User: A cysteine sits in the helical patch where a nanobody is modelled against probable protein phosphatase 2C 8 isoform X1 from Actinidia eriantha. How does the nanobody meet it?

Target: MRACFSKMDEEVNGSSGGGSDGKRKTVGSTTVLVVMGKEEVVVANCGVSRVVLGRGGVAVPLSEDHKPYRLDERERVEAIGGWITNRYGSDCLGGLGTSRSIAQIQYGAGHQHLKPYMICEPEVTVSKRTESDNFLIIVSDGLWDVVSNEVACDVVTKCFEEKLRKGFAEGKAAAEAASMLAGLALCKGSKDNISVIVVELSKAS

Starting nanobody: EVQLVESGGGLVQAGGSLRLSCVASGITVETSFLAWYRQPPGNERDWVATIYSGIPVYADSVKGRFTVSRDNAKNTLYLQMNSLEPEDTATYYCWDVRRKIWGQGTLVTVSS

The predicted pose of the binder on its target:
Amino acid sequence: MRACFSKMDEEVNGSSGGGSDGKRKTVGSTTVLVVMGKEEVVVANCGVSRVVLGRGGVAVPLSEDHKPYRLDERERVEAIGGWITNRYGSDCLGGLGTSRSIAQIQYGAGHQHLKPYMICEPEVTVSKRTESDNFLIIVSDGLWDVVSNEVACDVVTKCFEEKLRKGFAEGKAAAEAASMLAGLALCKGSKDNISVIVVELSKAS
Amino acid sequence: EVQLVESGGGLVQAGGSLRLSCVASGITVETSFLAWYRQPPGNERDWVATIYSGIPVYADSVKGRFTVSRDNAKNTLYLQMNSLEPEDTATYYCWDVRRKIWGQGTLVTVSS
Repeated sequence: MRACFSKMDEEVNGSSGGGSDGKRKTVGSTTVLVVMGKEEVVVANCGVSRVVLGRGGVAVPLSEDHKPYRLDERERVEAIGGWITNRYGSDCLGGLGTSRSIAQIQYGAGHQHLKPYMICEPEVTVSKRTESDNFLIIVSDGLWDVVSNEVACDVVTKCFEEKLRKGFAEGKAAAEAASMLAGLALCKGSKDNISVIVVELSKAS
Repeated sequence: EVQLVESGGGLVQAGGSLRLSCVASGITVETSFLAWYRQPPGNERDWVATIYSGIPVYADSVKGRFTVSRDNAKNTLYLQMNSLEPEDTATYYCWDVRRKIWGQGTLVTVSS
């Protein structure tokens, strides 16, 4: 899994240069990978995306965001001579609100993106599946700044309950839940583009 | 052209109830992502409630007291406000979340 993230970091850097300005540097991105096994869920996270499991009506986080203010992330950076700055009340590494990312070419406002401090190594969590596992919520930064894990799970749970009542086609409730979460983030003042994936989990049969 | 027209505001005593309406044209309320906001005097607009696909979500400050509902035949969104408090005094707005279109607002005043 770590080798895959390192290769992705390399490929993103190599494929930079979009359509609008050939002189712009590639912006680094955060990535989360979820692998569903028969008995396990494996989450590999690099950055500030988050995975939350709905388990019997309870929100269970399966990853922890890589924020510069997170004590172990701050200690790692400072131990090798880096520093965390505070910008407008937010802790930053190289002008970014993350301590890990894919593609290390990003240069933040007033700070160079520095390779040994900003890393692409994923944090991997393995969780055992239960029969109460109903869904996964996989969201980029932007939602989690304005919506709690518990509220997000309540929204998704309600959408799935409406599926039972209204006979939605399979998969439609997850799409509706993703749309509702994205719209709720917008209503609550999120200004970022938000990617939301909701995965309905079937029981082991 | 999309238009949202709020009505039903007025003066009410604390503990009272009021129902606001938002009549829509140019969109279909049943399939739209709609929200209620309020702007207290001298303050910023605050989110009150959201509805999409028949599923409402409420701000903590109004949960249990306010209810969002729809009449699809009249293409109208409602906000039923119960147990009103002076802090609920505001201009209430209907908002289309995706199109970012506001109504003109309706004033609610709650007297003590």

Advisor: That cysteine, C187, touches the nanobody's Y37, W47, T50, W95 and V97. Nearby, F33 in CDR1 covers target M180 and G183, while CDR2 reaches target K158, C159, E162 and E176. Numbering is sequential along each chain, with no antibody scheme. All structures are computer models, and all binding effects are predicted by scoring them, not measured.

User: Each round makes a substitution in the parent, the best nanobody so far. What does F33R do?

Advisor: Predicted affinity decreases sharply. Phenylalanine lies against target M180 and G183, whereas the arginine variant cannot be placed reliably. A charge probably suits this nonpolar surface poorly.

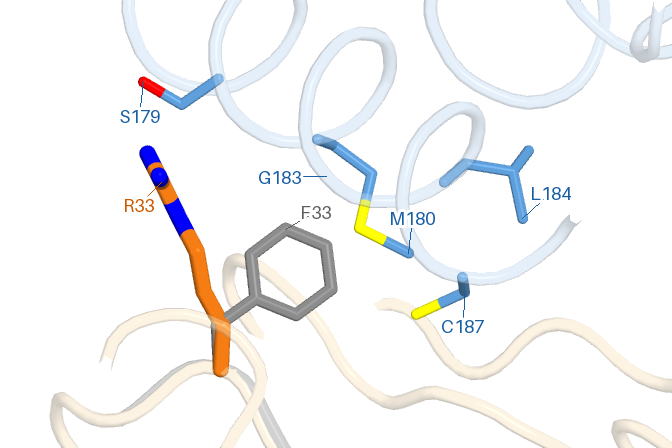
F33R is laid onto the parent's pose near target M180 and G183, with the old side chain gray, the new one orange and target residues blue. Only one of the repeated predictions is pictured each time, with dashes for its possible hydrogen bonds; the text goes by what most predictions agree on, which may be fewer bonds.

User: And F33Y?

Advisor: It scores level with the parent, so F33 stays. Tyrosine preserves the ring's contacts and adds hydrogen bonds to the target backbone at M180 and L184, which may only repay the cost of taking its hydroxyl out of water.

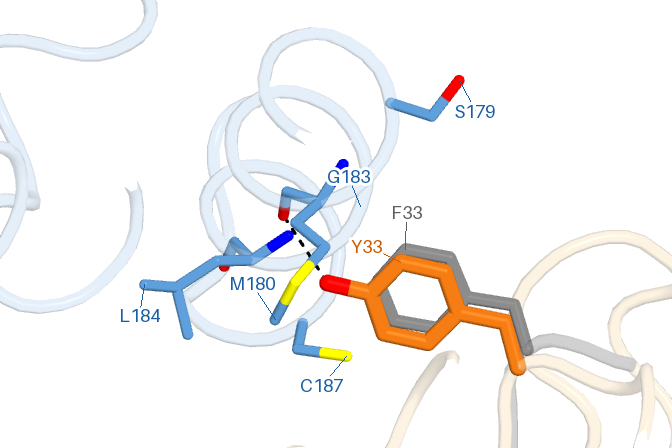
F33Y is shown with target M180, G183 and L184.

User: What about Y52R, in CDR2?

Advisor: Computed binding goes down. Tyrosine hydrogen-bonds to target E176 and rests on S179 and M180. Arginine could in principle pair with the glutamate, but no dependable pose emerges, suggesting that the ring's fit matters.

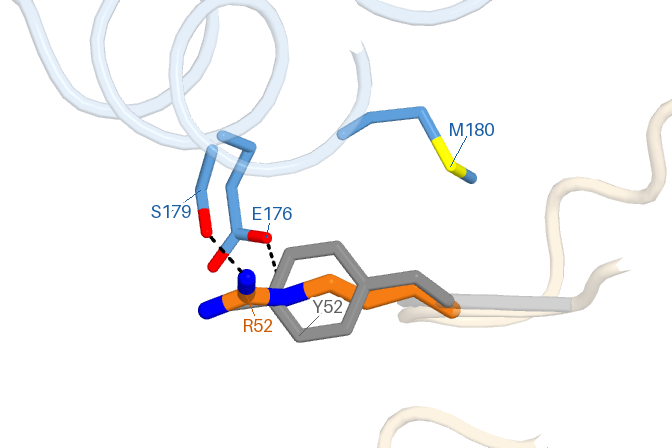
Y52R appears beside target E176, S179 and M180.

User: How does A35P fare in CDR1?

Advisor: The modelled interface deteriorates severely. Alanine only grazes target C187, and the variant's placement is uncertain. Proline may distort the backbone or crowd a tight space.

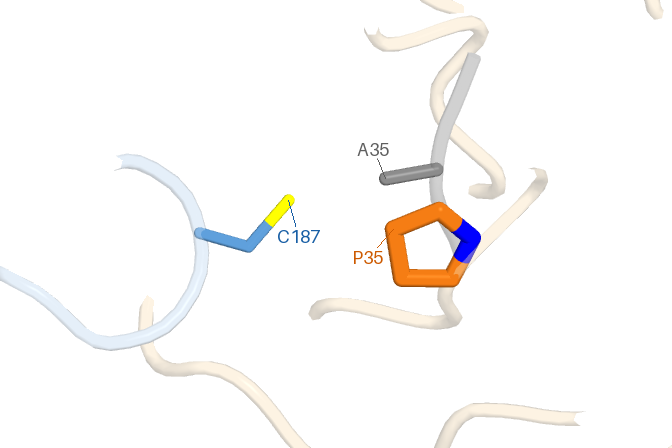
A35P is shown near target C187.

User: What happens with S53L, in CDR2?

Advisor: Predicted affinity is essentially unchanged, and serine stays. Its hydrogen bond to target E176 gives way to leucine packing on the same residue. Nanobody Y52, V57 and V97 lose contact with target S179, M180 and L186, respectively, at no evident net cost.

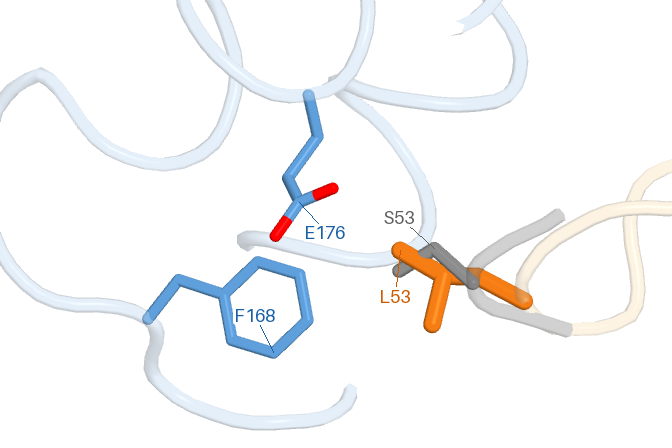
S53L appears with target F168 and E176.

User: And S53M?

Advisor: Computed binding holds steady, so the parent remains. Methionine gives up the hydrogen bond and merely brushes target K166 and E176, while nanobody V57 loses contact with target M180. That bond appears dispensable.

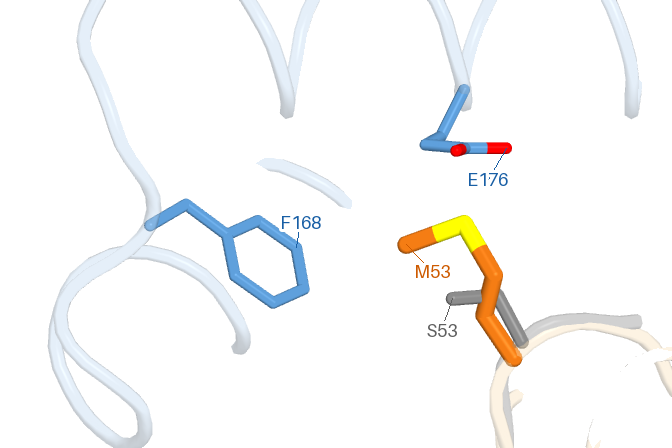
S53M is drawn beside target F168 and E176.

User: What about S53A?

Advisor: This scores below the parent. Alanine lacks the hydroxyl that bonds to target E176, and the variant has no trustworthy pose. Since leucine and methionine lack it too, the missing bond alone cannot explain the decline.

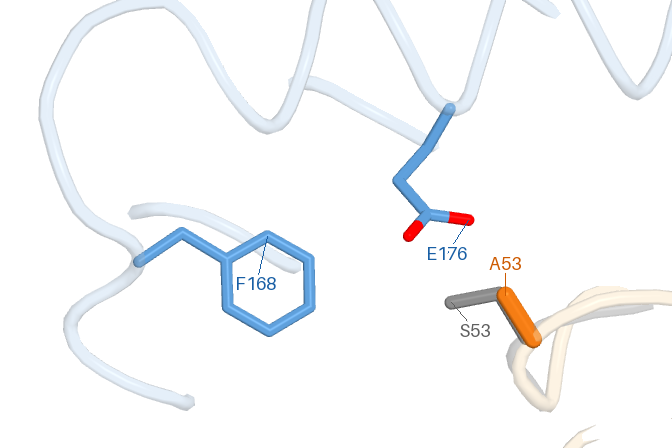
S53A is overlaid on the parent's pose near target F168 and E176.

User: What does A35N do?

Advisor: Predicted affinity decreases steeply. Alanine's light touch on target C187 gives way to an unresolved binding arrangement. Together with proline, this suggests that position 35 has little spare room.

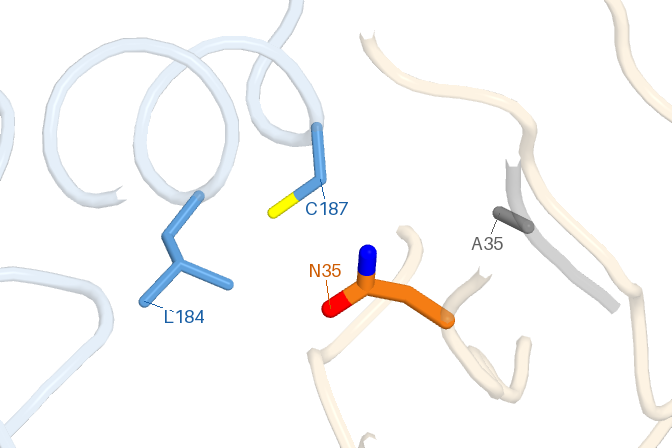
A35N appears with target L184 and C187.

User: How about F33W?

Advisor: Computed binding goes far down, and the model cannot settle on a placement. Tryptophan's double ring may be too bulky for the space phenylalanine fills over target M180 and G183.

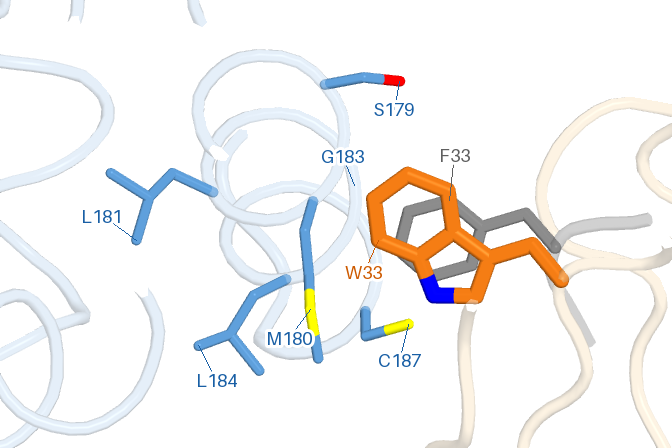
F33W is shown with target M180, G183 and their neighbours.

User: And F33V?

Advisor: It scores far below the parent, again without a reliable pose. Valine is nonpolar but short and branched near the backbone, so it probably cannot reach across to target G183 as phenylalanine does.

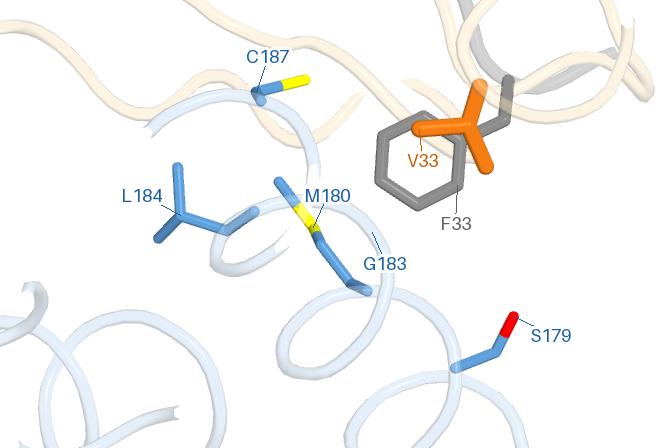
F33V is drawn near target M180, G183 and C187.

User: What comes of P56I, in CDR2?

Advisor: Predicted affinity increases, and this becomes the parent. Both residues only skim target K158, and nanobody V57 loses its contact with target M180, so contacts do not explain the gain. Removing proline may relax the local backbone.

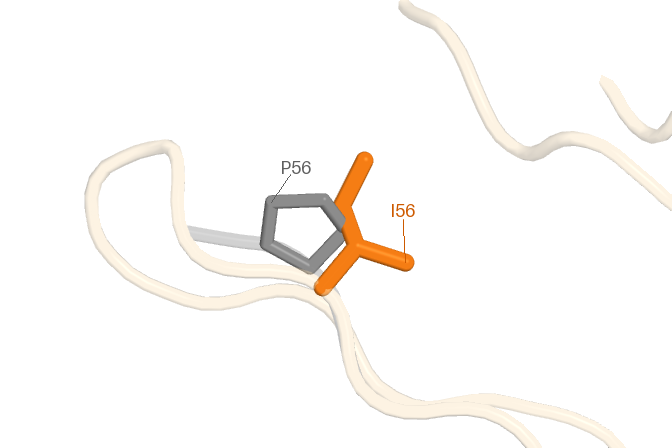
P56I is shown with no target residue close enough to draw.

User: On that parent, what does Y52F do?

Advisor: The modelled interface deteriorates. The ring still meets target M180, but the hydrogen bond to E176 disappears with the hydroxyl. Tyrosine seems useful here for its polar tip as well as its ring.

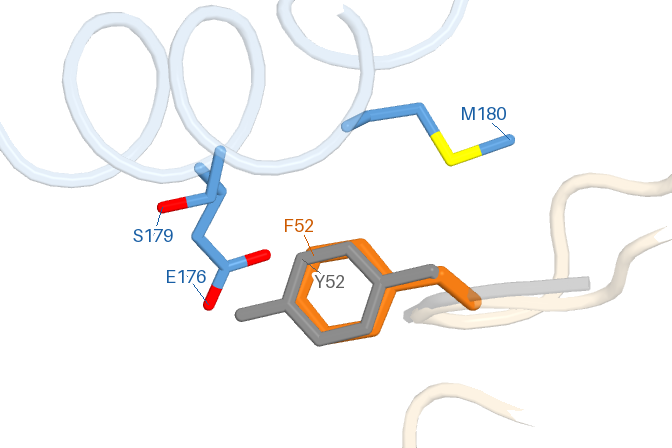
Y52F appears beside target E176, S179 and M180.

User: What about G54Y, in the same loop?

Advisor: Computed binding goes down. Glycine has no consistent target contact, whereas tyrosine lies against target C159, E162 and F168 and hydrogen-bonds to the C159 backbone. Nanobody I55 also gains contact with target M180, but nanobody S53 loses a hydrogen bond it makes to target K163 in this parent. Glycine's flexibility may be worth more than the added contacts.

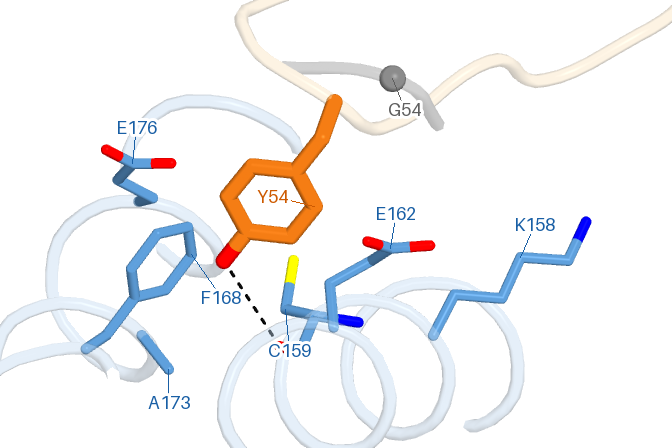
G54Y is shown with target C159, E162 and F168.

User: And its neighbour, with I55V?

Advisor: The modelled interface improves, so I55V is carried forward with P56I. Valine keeps isoleucine's contacts with target K158 and C159 but drops the one with E162. Trimming a carbon may ease crowding beside that charged side chain.

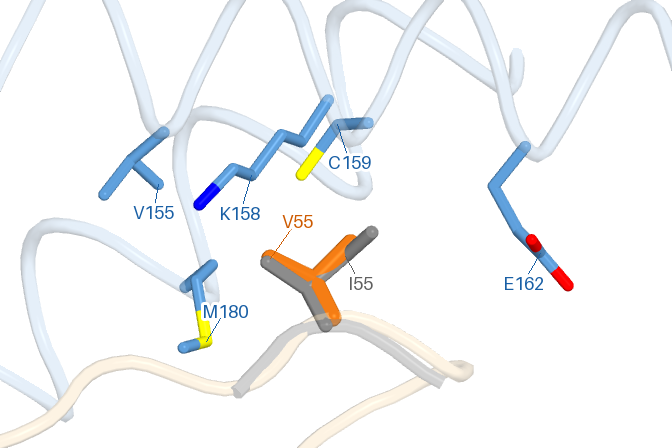
I55V appears with target K158, C159 and E162.

User: How does K100D fare in CDR3?

Advisor: Predicted affinity decreases greatly. The parent's lysine forms a salt bridge with target D192, while aspartate makes no lasting contact. Reversing the charge removes an attraction and may add repulsion.

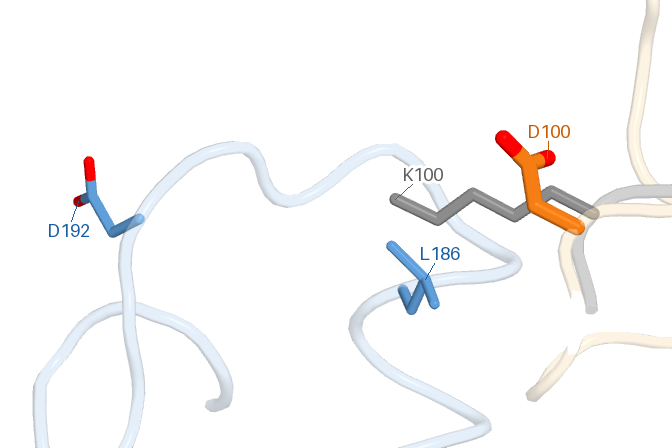
K100D is drawn with target L186 and D192.

User: What about S53N?

Advisor: It scores about the same as the parent and is not kept. Serine in this parent only brushes target E162 and E176, whereas asparagine hydrogen-bonds to E176. Again, that bond seems to count for little at this position.

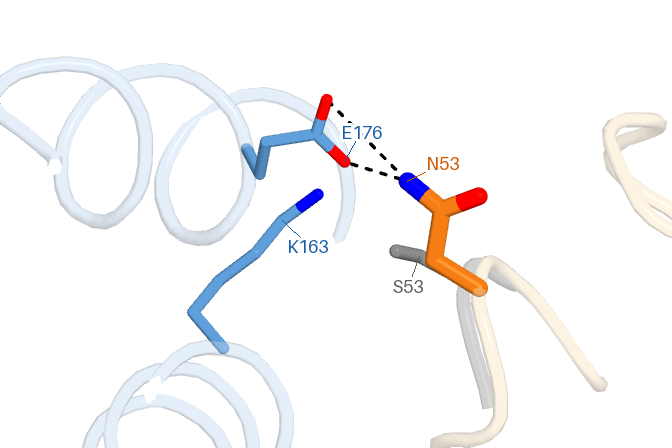
S53N is shown near target K163 and E176.

User: What does F33M do?

Advisor: Computed binding goes up, and the substitution is kept. Phenylalanine covers target M180 and G183, while methionine lies against S179 and G183. Nanobody T50 now reaches target M180, and nanobody V97 reaches target G183. A long, flexible, nonpolar chain may let its neighbours settle closer to the helix.

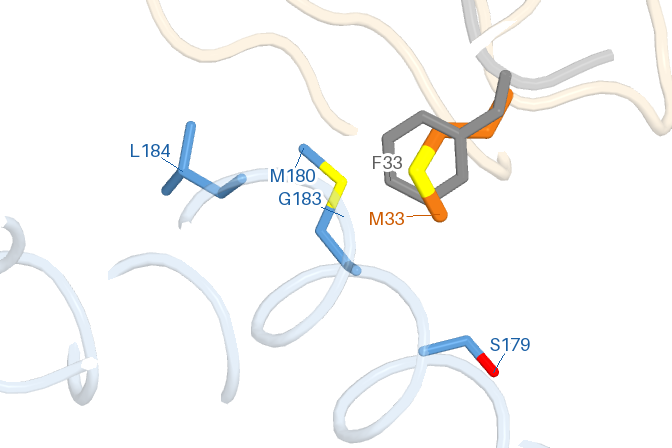
F33M appears with target S179, M180, G183 and L184.

User: Which design comes out best overall?

Advisor: F33M/I55V/P56I, which scores far above the start and has a confidently predicted interface.

Final nanobody: EVQLVESGGGLVQAGGSLRLSCVASGITVETSMLAWYRQPPGNERDWVATIYSGVIVYADSVKGRFTVSRDNAKNTLYLQMNSLEPEDTATYYCWDVRRKIWGQGTLVTVSS

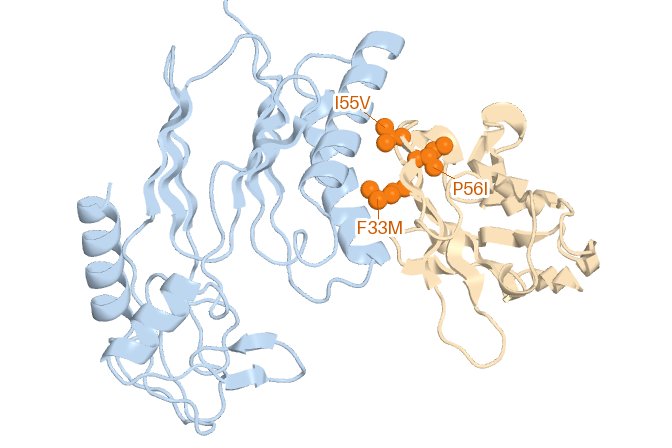
The whole final complex shows the target in pale blue, the nanobody in pale orange and the F33M/I55V/P56I side chains as orange spheres.

User: So what does this target want from a binder?

Advisor: The predictions favor a largely nonpolar face fitted around the target helix bearing G183 and C187. Nanobody Y37, W47, T50, W95 and V97 surround the cysteine, with Y37 hydrogen-bonding to its backbone, although no round tests these positions.

At nanobody position 33 they favor flexible methionine, followed by phenylalanine or tyrosine. They also favor small alanine at 35, tyrosine at 52 beside target E176, glycine at 54, compact valine at 55 and isoleucine over proline at 56. Lysine is strongly preferred to aspartate at 100, though its salt bridge is not among the final model's contacts. Position 53 is more tolerant, accepting serine, leucine, methionine or asparagine, but faring worse with alanine.

They disfavor arginine, tryptophan or valine at 33, proline or asparagine at 35, arginine or phenylalanine at 52, and a bulky ring at 54. Across these rounds, predicted affinity seems to depend more on how well a side chain fits than on whether it adds contacts.